The target is the tRNA threonylcarbamoyladenosine biosynthesis protein TsaE from Bacteroidota.

Target sequence: MEITIKSLDTIHEAAKEFIKGMGKGKVFAFYGKMGAGKTTFIKALCEVLGVEDVITSPTFSLINEYTDGQGNPIYHFDFYRIKKLEEVYDMGYEDYFYSGCLCLLEWPELIEGILPEDVVKITIEEQADGTRKLVCS

Starting nanobody, numbered sequentially along the chain: QVQLQESGGGLVQAGGSLRLSCKASGISFPPLAMTWYRQAPGKERELVALILRNGRTHTVDSVKGRFTISRDNVQNTVYLEMNNLKPEDTAVYYCNALWYGEPDDYWGQGTQVTVSS

Predicted structure:
């Protein structure tokens, strides 16, 4: 799947298209440079799913838990500041990745070796015209 | 079968107003999002406005302040209030609804809006 985010006023429509393409996927790993729009897109996605909580990147806490509009948990991770894989083991990541609940991962590069086999990898890249392109692999 | 039926389109002079309606039938639980799109002749279909299940709305800049999306959950109907209409608003307007867990979203047949100058 490939989605273009033309501007902030269309980001929720892009999130709607993402939901249509999610299939049975539960763990989504978001790749992209700082400022590419990962957190902004994840916020829009959660809002479409009915999350009422304040949605921010959990850079220091590693994880935020939200509740969607149907009462299901959504787990939002940010691995930007980890230095060792032991920090991820210490948080008990398996309880989240194998929970059957939606997991949205920012900065997954240091944890590639522990991503579940069925992880969906998403790349967000800023284009020359300022739009963002979101590509699933 | 889920069906979306648009109504309320027509011919109106510039500066006028229309209220579009989209009634959903064949499914009883609320969608994640209901969306109005429009397509002018020779152009791609474009987003106009979106309303989320929690009532939050998003409207594109070109119609912000002129168009308002709203919803009546009792009647299973979404509305588009269109004010200060301009000739460039001329298009077929389509209602769209997305439910979580469904393989695809659902589309209405469209309703024509024509704004004369």
């Amino acid at each position: 799947m490939e989605i273009t985010i033309k501007s902030l006023d269309t980001i929720h429509e892009a999130a709607k298209e993402f939901i249509k393409g999610m299939g049975k996927g539960k763990v989504f790993a978001f790749y992209g440079k700082m400022g590419a729009g990962k957190t902004t897109f994840i916020k829009a996605l959660c809002e479409v799913l009915g999350v009422e909580d304040v949605i921010t990147s959990p850079t220091f806490s590693l994880i935020n838990e939200y509740t969607d509009g149907q009462g299901n948990p959504i787990y939002h991770f940010d691995f930007y500041r980890i230095k060792k894989l032991e920090e991820v083991y210490d948080m008990g990541y398996e309880d989240y990745f194998y929970s059957g609940c939606l997991c949205l991962l920012e900065w997954p590069e240091l944890i590639e070796g522990i991503l579940p086999e069925d992880v969906v990898k998403i790349t967000i890249e800023e284009q020359a015209d300022g739009t963002r392109k979101l590509v699933c692999s | 079968q889920v069906q979306l039926q648009e109504s309320g389109g027509g011919l109106v002079q510039a500066g006028g107003s229309l209220r579009l309606s989209c009634k959903a039938s064949g499914i009883s639980f609320p969608p994640l999002a209901m969306t109005w799109y429009r397509q002018a002749p020779g152009k791609e279909r474009e987003l106009v406005a979106l309303i989320l299940r929690n009532g939050r709305t998003h409207t594109v800049d070109s119609v912000k302040g002129r168009f308002t999306i709203s919803r009546d959950n009792v009647q299973n109907t979404v509305y588009l209030e269109m004010n200060n209409l301009k000739p460039e608003d001329t298009a077929v307007y389509y209602c769209n609804a997305l439910w979580y867990g469904e393989p695809d979203d659902y589309w209405g047949q469209g309703t024509q809006v024509t704004v004369s100058s």

All structures here are modeled, and every effect on binding is a computed estimate that no experiment has tested.

The binder's Leu32, in CDR1, has no known contacts, because the starting design cannot be placed reliably on the target. Does Leu32Phe leave binding better or worse than in the parent, meaning the best design so far? Worse, by prediction. The aromatic candidate is no easier to place.

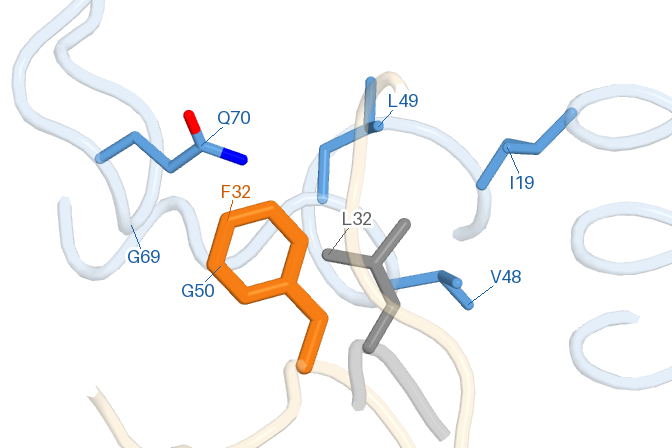
Leu32Phe near target Val48, Leu49 and Gln70, with the old side chain gray, the new one orange and target residues blue. Throughout, dashed lines are the polar contacts of just the one model drawn; the text follows the consensus of the predictions, so the two can differ.

Would you rate Arg53Leu in CDR2, with Asn96Tyr, Leu98Arg and Tyr100Phe in CDR3, as positive, negative or null for affinity? Negative, the prediction says. Neither parent nor candidate docks convincingly, so no contact explains the difference.

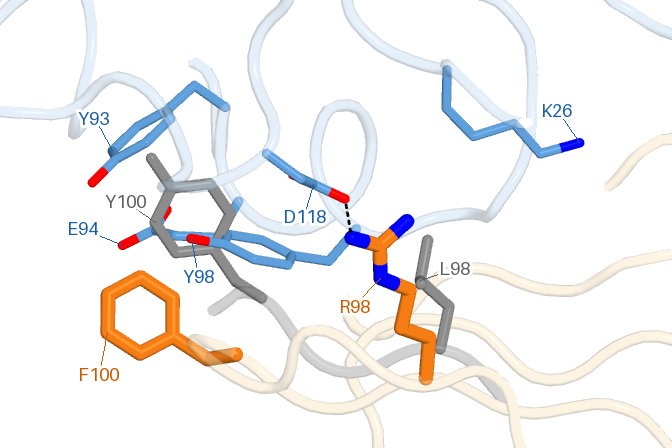
Leu98Arg and Tyr100Phe near target Lys26, Tyr93, Glu94 and Tyr98, with the old binder laid onto the new pose.

If the parent acquires only Leu98Phe, at a position with no established partner, which way does binding move? Downward, as modeled. A bigger hydrophobic side chain does not settle the binder onto the target.

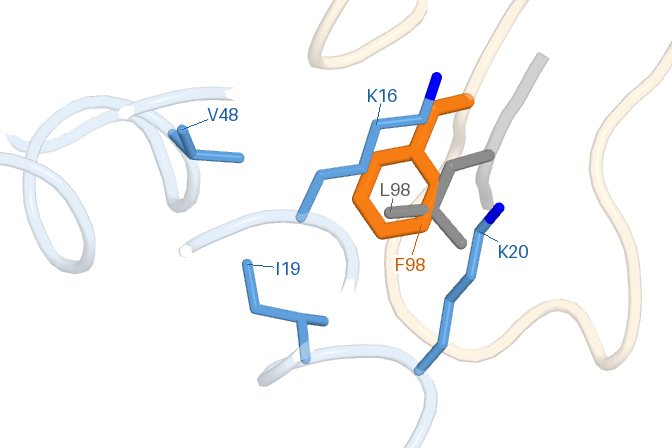
Leu98Phe near target Lys16, Ile19, Lys20 and Val48.

Would a candidate with Leu98Trp and Asp105Trp, both in CDR3, beat the parent? Probably not; it is predicted to fall short. Tryptophans offer plenty of surface to bury, yet no dependable interface appears.

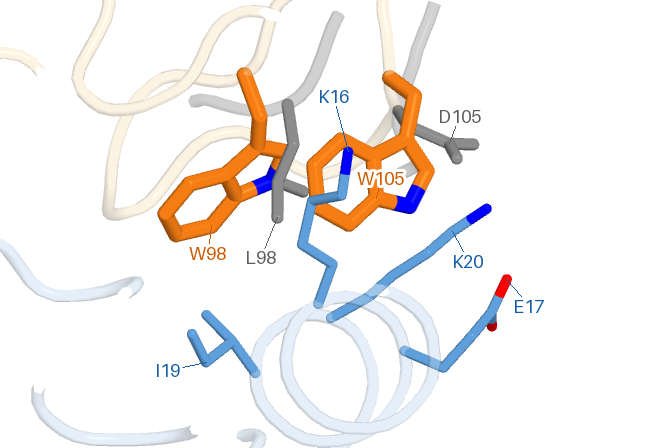
Leu98Trp and Asp105Trp near target Lys16, Glu17, Ile19 and Lys20.

What is your call on Arg53Ser and Thr59Tyr in CDR2, plus Leu98Tyr and Asp104Lys in CDR3: keep, cut or indifferent? Cut; computed binding worsens. The placement stays uncertain, and no single mutation can be blamed.

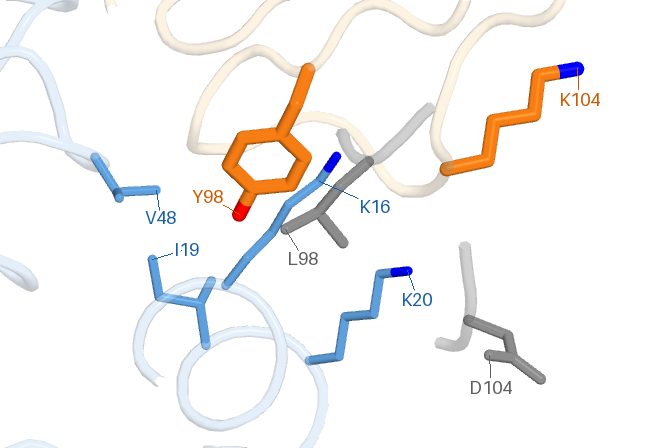
Leu98Tyr and Asp104Lys near target Lys16, Ile19, Lys20 and Val48.

Do Leu52Trp and Asn54Tyr, which put aromatic rings into CDR2, leave binding better or worse? Worse, according to the model. Added bulk on this loop also fails to define a binding site.

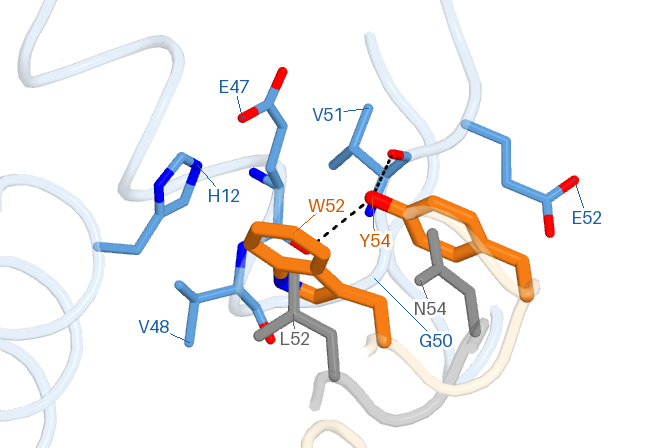
Leu52Trp and Asn54Tyr near target His12, Glu47, Val48 and Glu52.

How would you rate Ala33Met in CDR1 with Pro103Arg in CDR3, where neither old residue has a known partner? Positive for predicted affinity, and this candidate becomes the parent. The binder now has a credible pose. Its Met33 lies against His12 and Lys16 on a target helix. Its Arg103 rests on target Ile19 and Met22 and hydrogen-bonds to the backbone of Gly23, despite the nearby positive charge of Lys26. Both side chains reach farther than those they replace and may supply anchors, though their contributions cannot be separated.

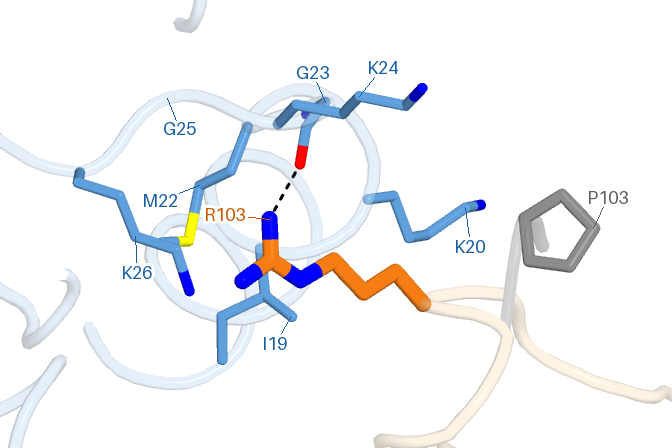
Pro103Arg near target Ile19, Met22, Gly23 and Lys26, with the old binder laid onto the new pose.

The binder's Asn54 leans on target Glu52, while its Asp105 forms salt bridges with target Lys16 and Lys20, close to the like-charged Glu17. Where does binding go with Asn54Val and Asp105Tyr? Downward, by prediction. Val54 touches target Gly50 as well as Glu52. Tyr105 lies across both lysines and hydrogen-bonds to Glu17, and the binder's Asp104 picks up a salt bridge to Lys20. These gains plausibly fail to replace an acid that serves both lysines.

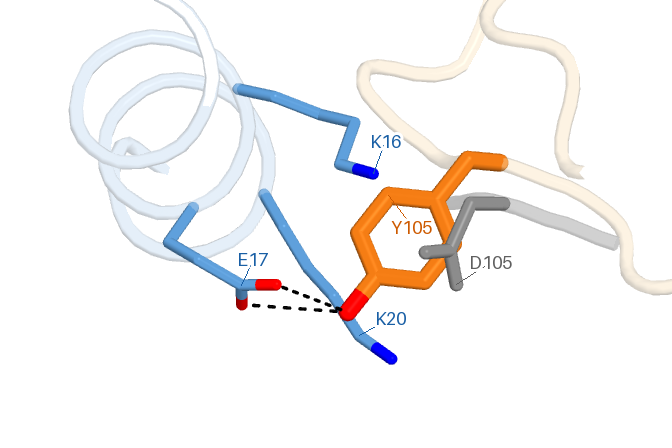
Asp105Tyr near target Lys16, Glu17 and Lys20.

The binder's Asn96 hydrogen-bonds to target Lys16, and its Asn54 still meets Glu52. Would Asn54Lys with Asn96Tyr outdo the parent? Probably not; it is predicted to fall far short. The model can no longer place the binder reliably. A lysine near a glutamate looks attractive, but tyrosine may be too large to fill the asparagine's role beside Lys16. Either mutation could be responsible.

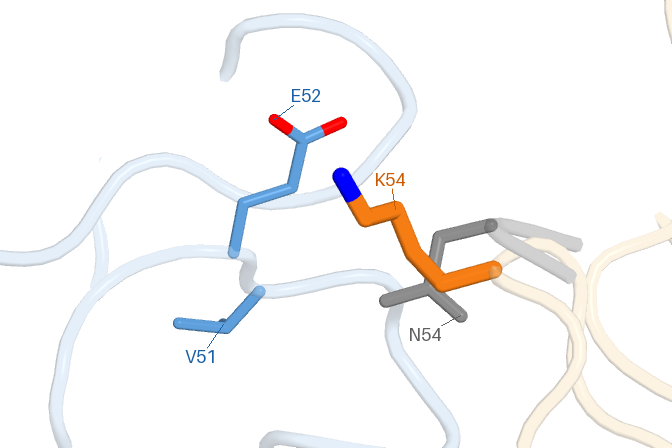
Asn54Lys near target Val51 and Glu52.

Keep, cut or indifferent for Asn54Thr alone, at that same contact with target Glu52? Keep; modeled binding improves, making this the parent. Thr54 touches both Gly50 and Glu52, and the binder's Arg53 gains a hydrogen bond to target Gln70, although binder Leu50 and Tyr100 lose their contacts with His12 and Leu49, respectively. A short, branched side chain seems to suit this target loop. Valine made the same contacts, which hints that Asp105Tyr was the liability in that earlier pair.

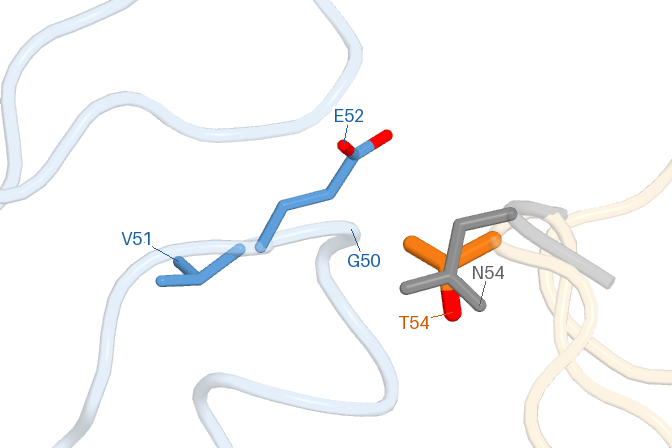
Asn54Thr near target Gly50, Val51 and Glu52.

The binder's Leu98 sits against target Lys16. Is binding better or worse with Leu98Val? Much worse, the model predicts. Val98 still touches Lys16, but the binder's Met33 loses target Val48, and its Arg53 trades the bond with Gln70 for one to the Gly69 backbone. Binder Leu52 newly meets His12. The shorter side chain may let the surrounding interface shift into a poorer fit.

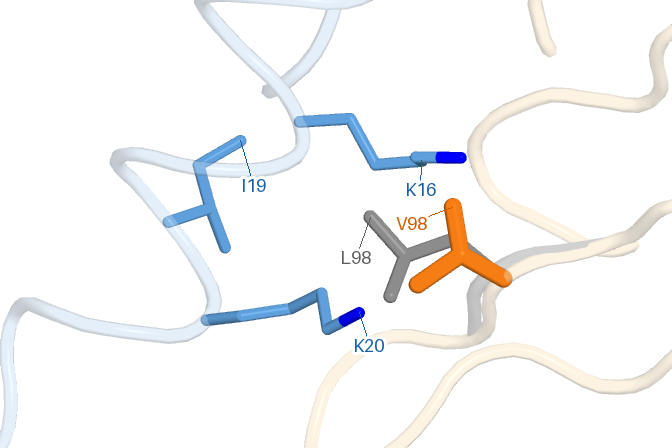
Leu98Val near target Lys16, Ile19 and Lys20.

Trp99, in the binder's CDR3, has no lasting contact with the target. Is Trp99Phe positive, negative or null? Positive, as computed, and it is carried forward. Phe99 has no steady partner either, but binder Leu50 regains target His12 and binder Asp61 makes a backbone hydrogen bond with target Asp9. The benefit is presumably indirect, perhaps through how the loop sits.

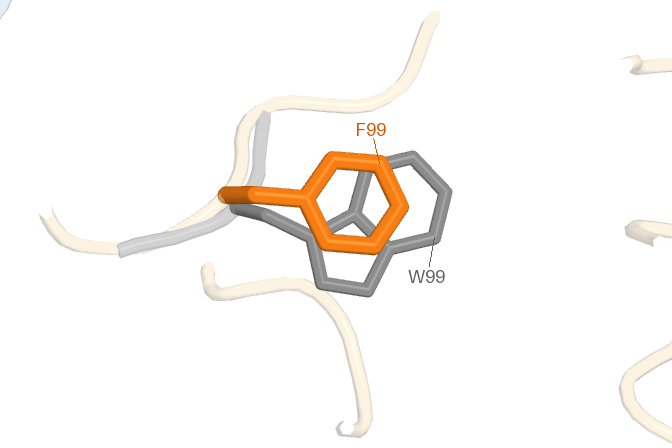
Trp99Phe, with no target residue close enough to be drawn.

The binder's Arg53 hydrogen-bonds to target Gln70, and its Asp104 only grazes Lys20. Which way do Arg53Leu and Asp104Arg move binding? Upward, in the prediction, so both join the parent. Leu53 merely brushes target Gly69, and Arg104 remains marginal at Lys20. Elsewhere, binder Phe29, Leu32 and Leu47 gain contacts with target Gln70, Leu49 and Glu13, respectively, while some packing on target Asp9, Thr10 and His12 is lost. The binder may be settling differently as a whole, and the Arg53 hydrogen bond appears dispensable.

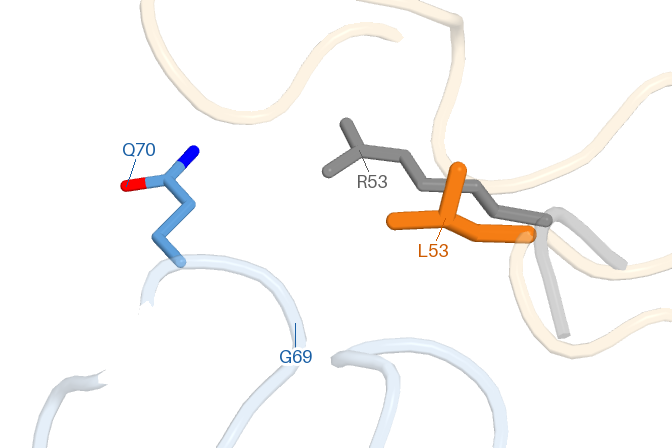
Arg53Leu near target Gly69 and Gln70.

With binder Leu53 skimming target Gly69 and Asp105 paired with Lys16 and Lys20, would Leu53Phe plus Asp105Gln beat the parent? Probably not; predicted binding is far weaker. Phe53 settles against target Gly50 and Gly69, and Gln105 touches Lys16 and hydrogen-bonds to Glu17, but its salt bridges are gone. Binder Phe29 and Arg56 also lose their packing on Gln70 and Glu47, respectively. The missing negative charge is a likely cost, though the new ring may contribute.

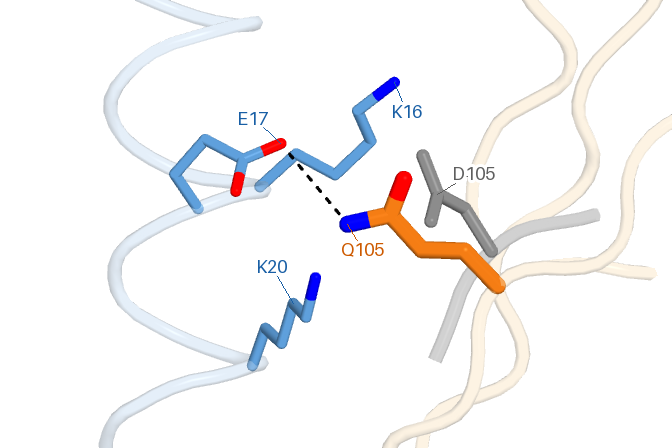
Asp105Gln near target Lys16, Glu17 and Lys20.

In the parent, Phe29 contacts target Gln70, Leu32 covers Val48 and Leu49, Leu52 meets Glu47 and Val48, and Tyr100 rests on Leu49. What is your call on Phe29Leu, Leu32Ile, Leu52Thr and Tyr100Arg together? Cut; computed binding worsens sharply. Ile32 keeps its partners, but Leu29 and Thr52 hardly reach theirs. Arg100 touches target Leu49 and Gln70 and forms a salt bridge with Asp68, while binder Leu50 and Leu98 gain His12 and Ile19, respectively. Thinner hydrophobic cover around target Val48 may outweigh these additions.

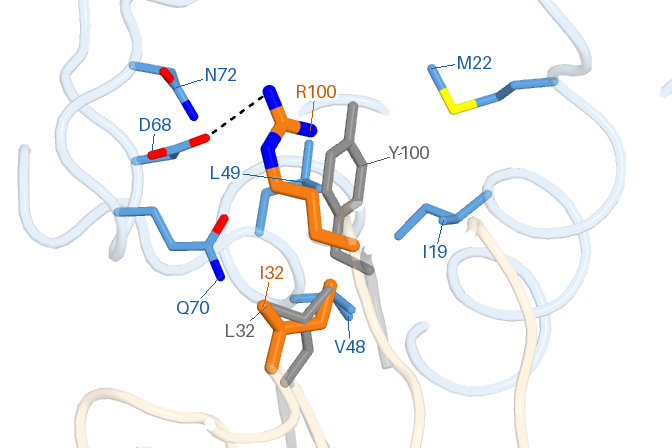
Tyr100Arg and Leu32Ile near target Val48, Leu49, Asp68 and Gln70.

The binder's Gly101 makes only glancing contact with target Gln70. Does Gly101Ser leave binding better or worse? Neither; predicted binding is about equal, and the parent stays. Ser101 has no steady partner, suggesting that this CDR3 position contributes little directly.

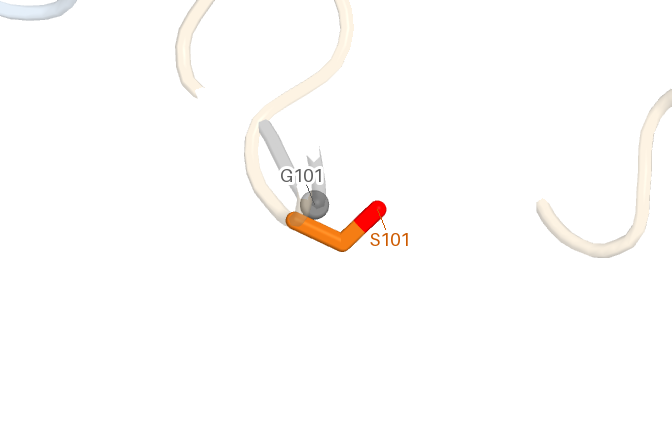
Gly101Ser, with no target residue close enough to be drawn.

Binder Phe29 lies against target Gln70, Gly101 grazes it, and Thr57 and Glu102 have no regular partners. How would you rate Phe29Glu, Thr57Ile, Gly101Ser and Glu102Thr together? Positive for modeled affinity, and all four enter the parent. None of the new residues holds a steady contact, and binder Tyr100 loses target Leu49, so the contacts do not explain the gain. Since Gly101Ser alone was neutral, the benefit probably involves the other mutations.

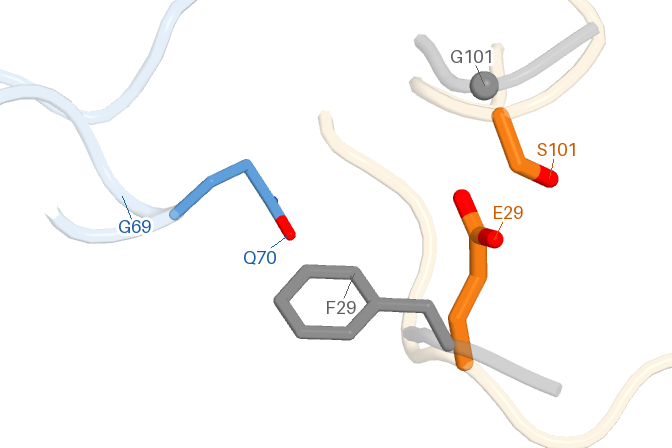
Phe29Glu and Gly101Ser near target Gly69 and Gln70.

The binder's Leu32 rests on target Leu49, and its Asp105 still bridges Lys16 and Lys20. If the parent acquires Leu32Ile and Asp105Tyr, where does binding go? Steeply downward, by prediction. The candidate has no reliable pose. Removing the acid is a plausible cause, but Leu32Ile also appeared in an earlier candidate that fared badly, so the blame cannot be assigned.

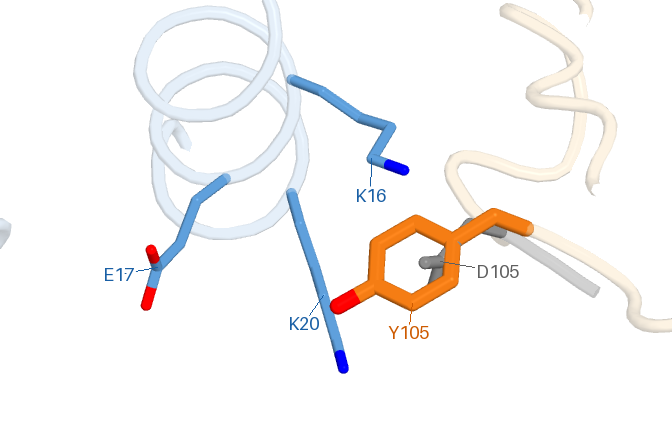
Asp105Tyr near target Lys16, Glu17 and Lys20.

The best design overall carries Phe29Glu, Ala33Met, Arg53Leu, Asn54Thr, Thr57Ile, Trp99Phe, Gly101Ser, Glu102Thr, Pro103Arg and Asp104Arg. It is predicted to bind far better than the start, through a confidently modeled interface.

Its sequence is: QVQLQESGGGLVQAGGSLRLSCKASGISEPPLMMTWYRQAPGKERELVALILLTGRIHTVDSVKGRFTISRDNVQNTVYLEMNNLKPEDTAVYYCNALFYSTRRDYWGQGTQVTVSS

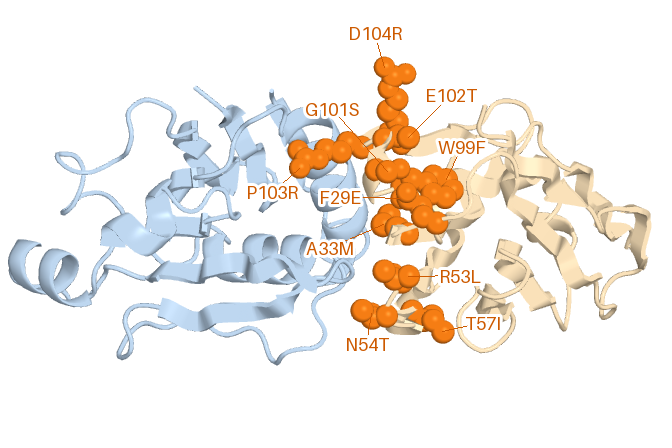
The whole final complex, with the target pale blue, the binder pale orange and side chains that differ from the start as orange spheres.

What does this target want from a binder? The predictions favor hydrophobic side chains with enough reach to cover its helices. Binder Met33 spans target His12, Glu13, Lys16 and Val48, and binder Leu98 lies on Lys16 and Ile19. Binder Leu32 covers Leu49, while Leu52 meets Glu47 and Val48.

Around that core, the models favor matched polar groups: an aspartate at binder position 105 for target Lys16 and Lys20, an asparagine at 96 for Lys16, and an arginine at 103 reaching the Gly23 backbone. A compact threonine at 54 suits the target's Gly50 and Glu52. Other binder contacts complete the modeled interface, though none is tested alone: Arg56 forms a salt bridge with Glu47, His58 hydrogen-bonds to Asp9, framework Tyr37 and Leu47 meet Glu13, and Tyr100 touches Gln70 and hydrogen-bonds to Asn72.

The predictions argue against shortening the binder's Leu98. Less directly, because these mutations come in groups, they also disfavor replacing Asp105 with an uncharged residue, putting tyrosine at 96, or disturbing Leu32 and Leu52. Aromatic bulk or an extra salt bridge does not guarantee better computed binding, while positions without a steady target contact, such as 99, can still improve it.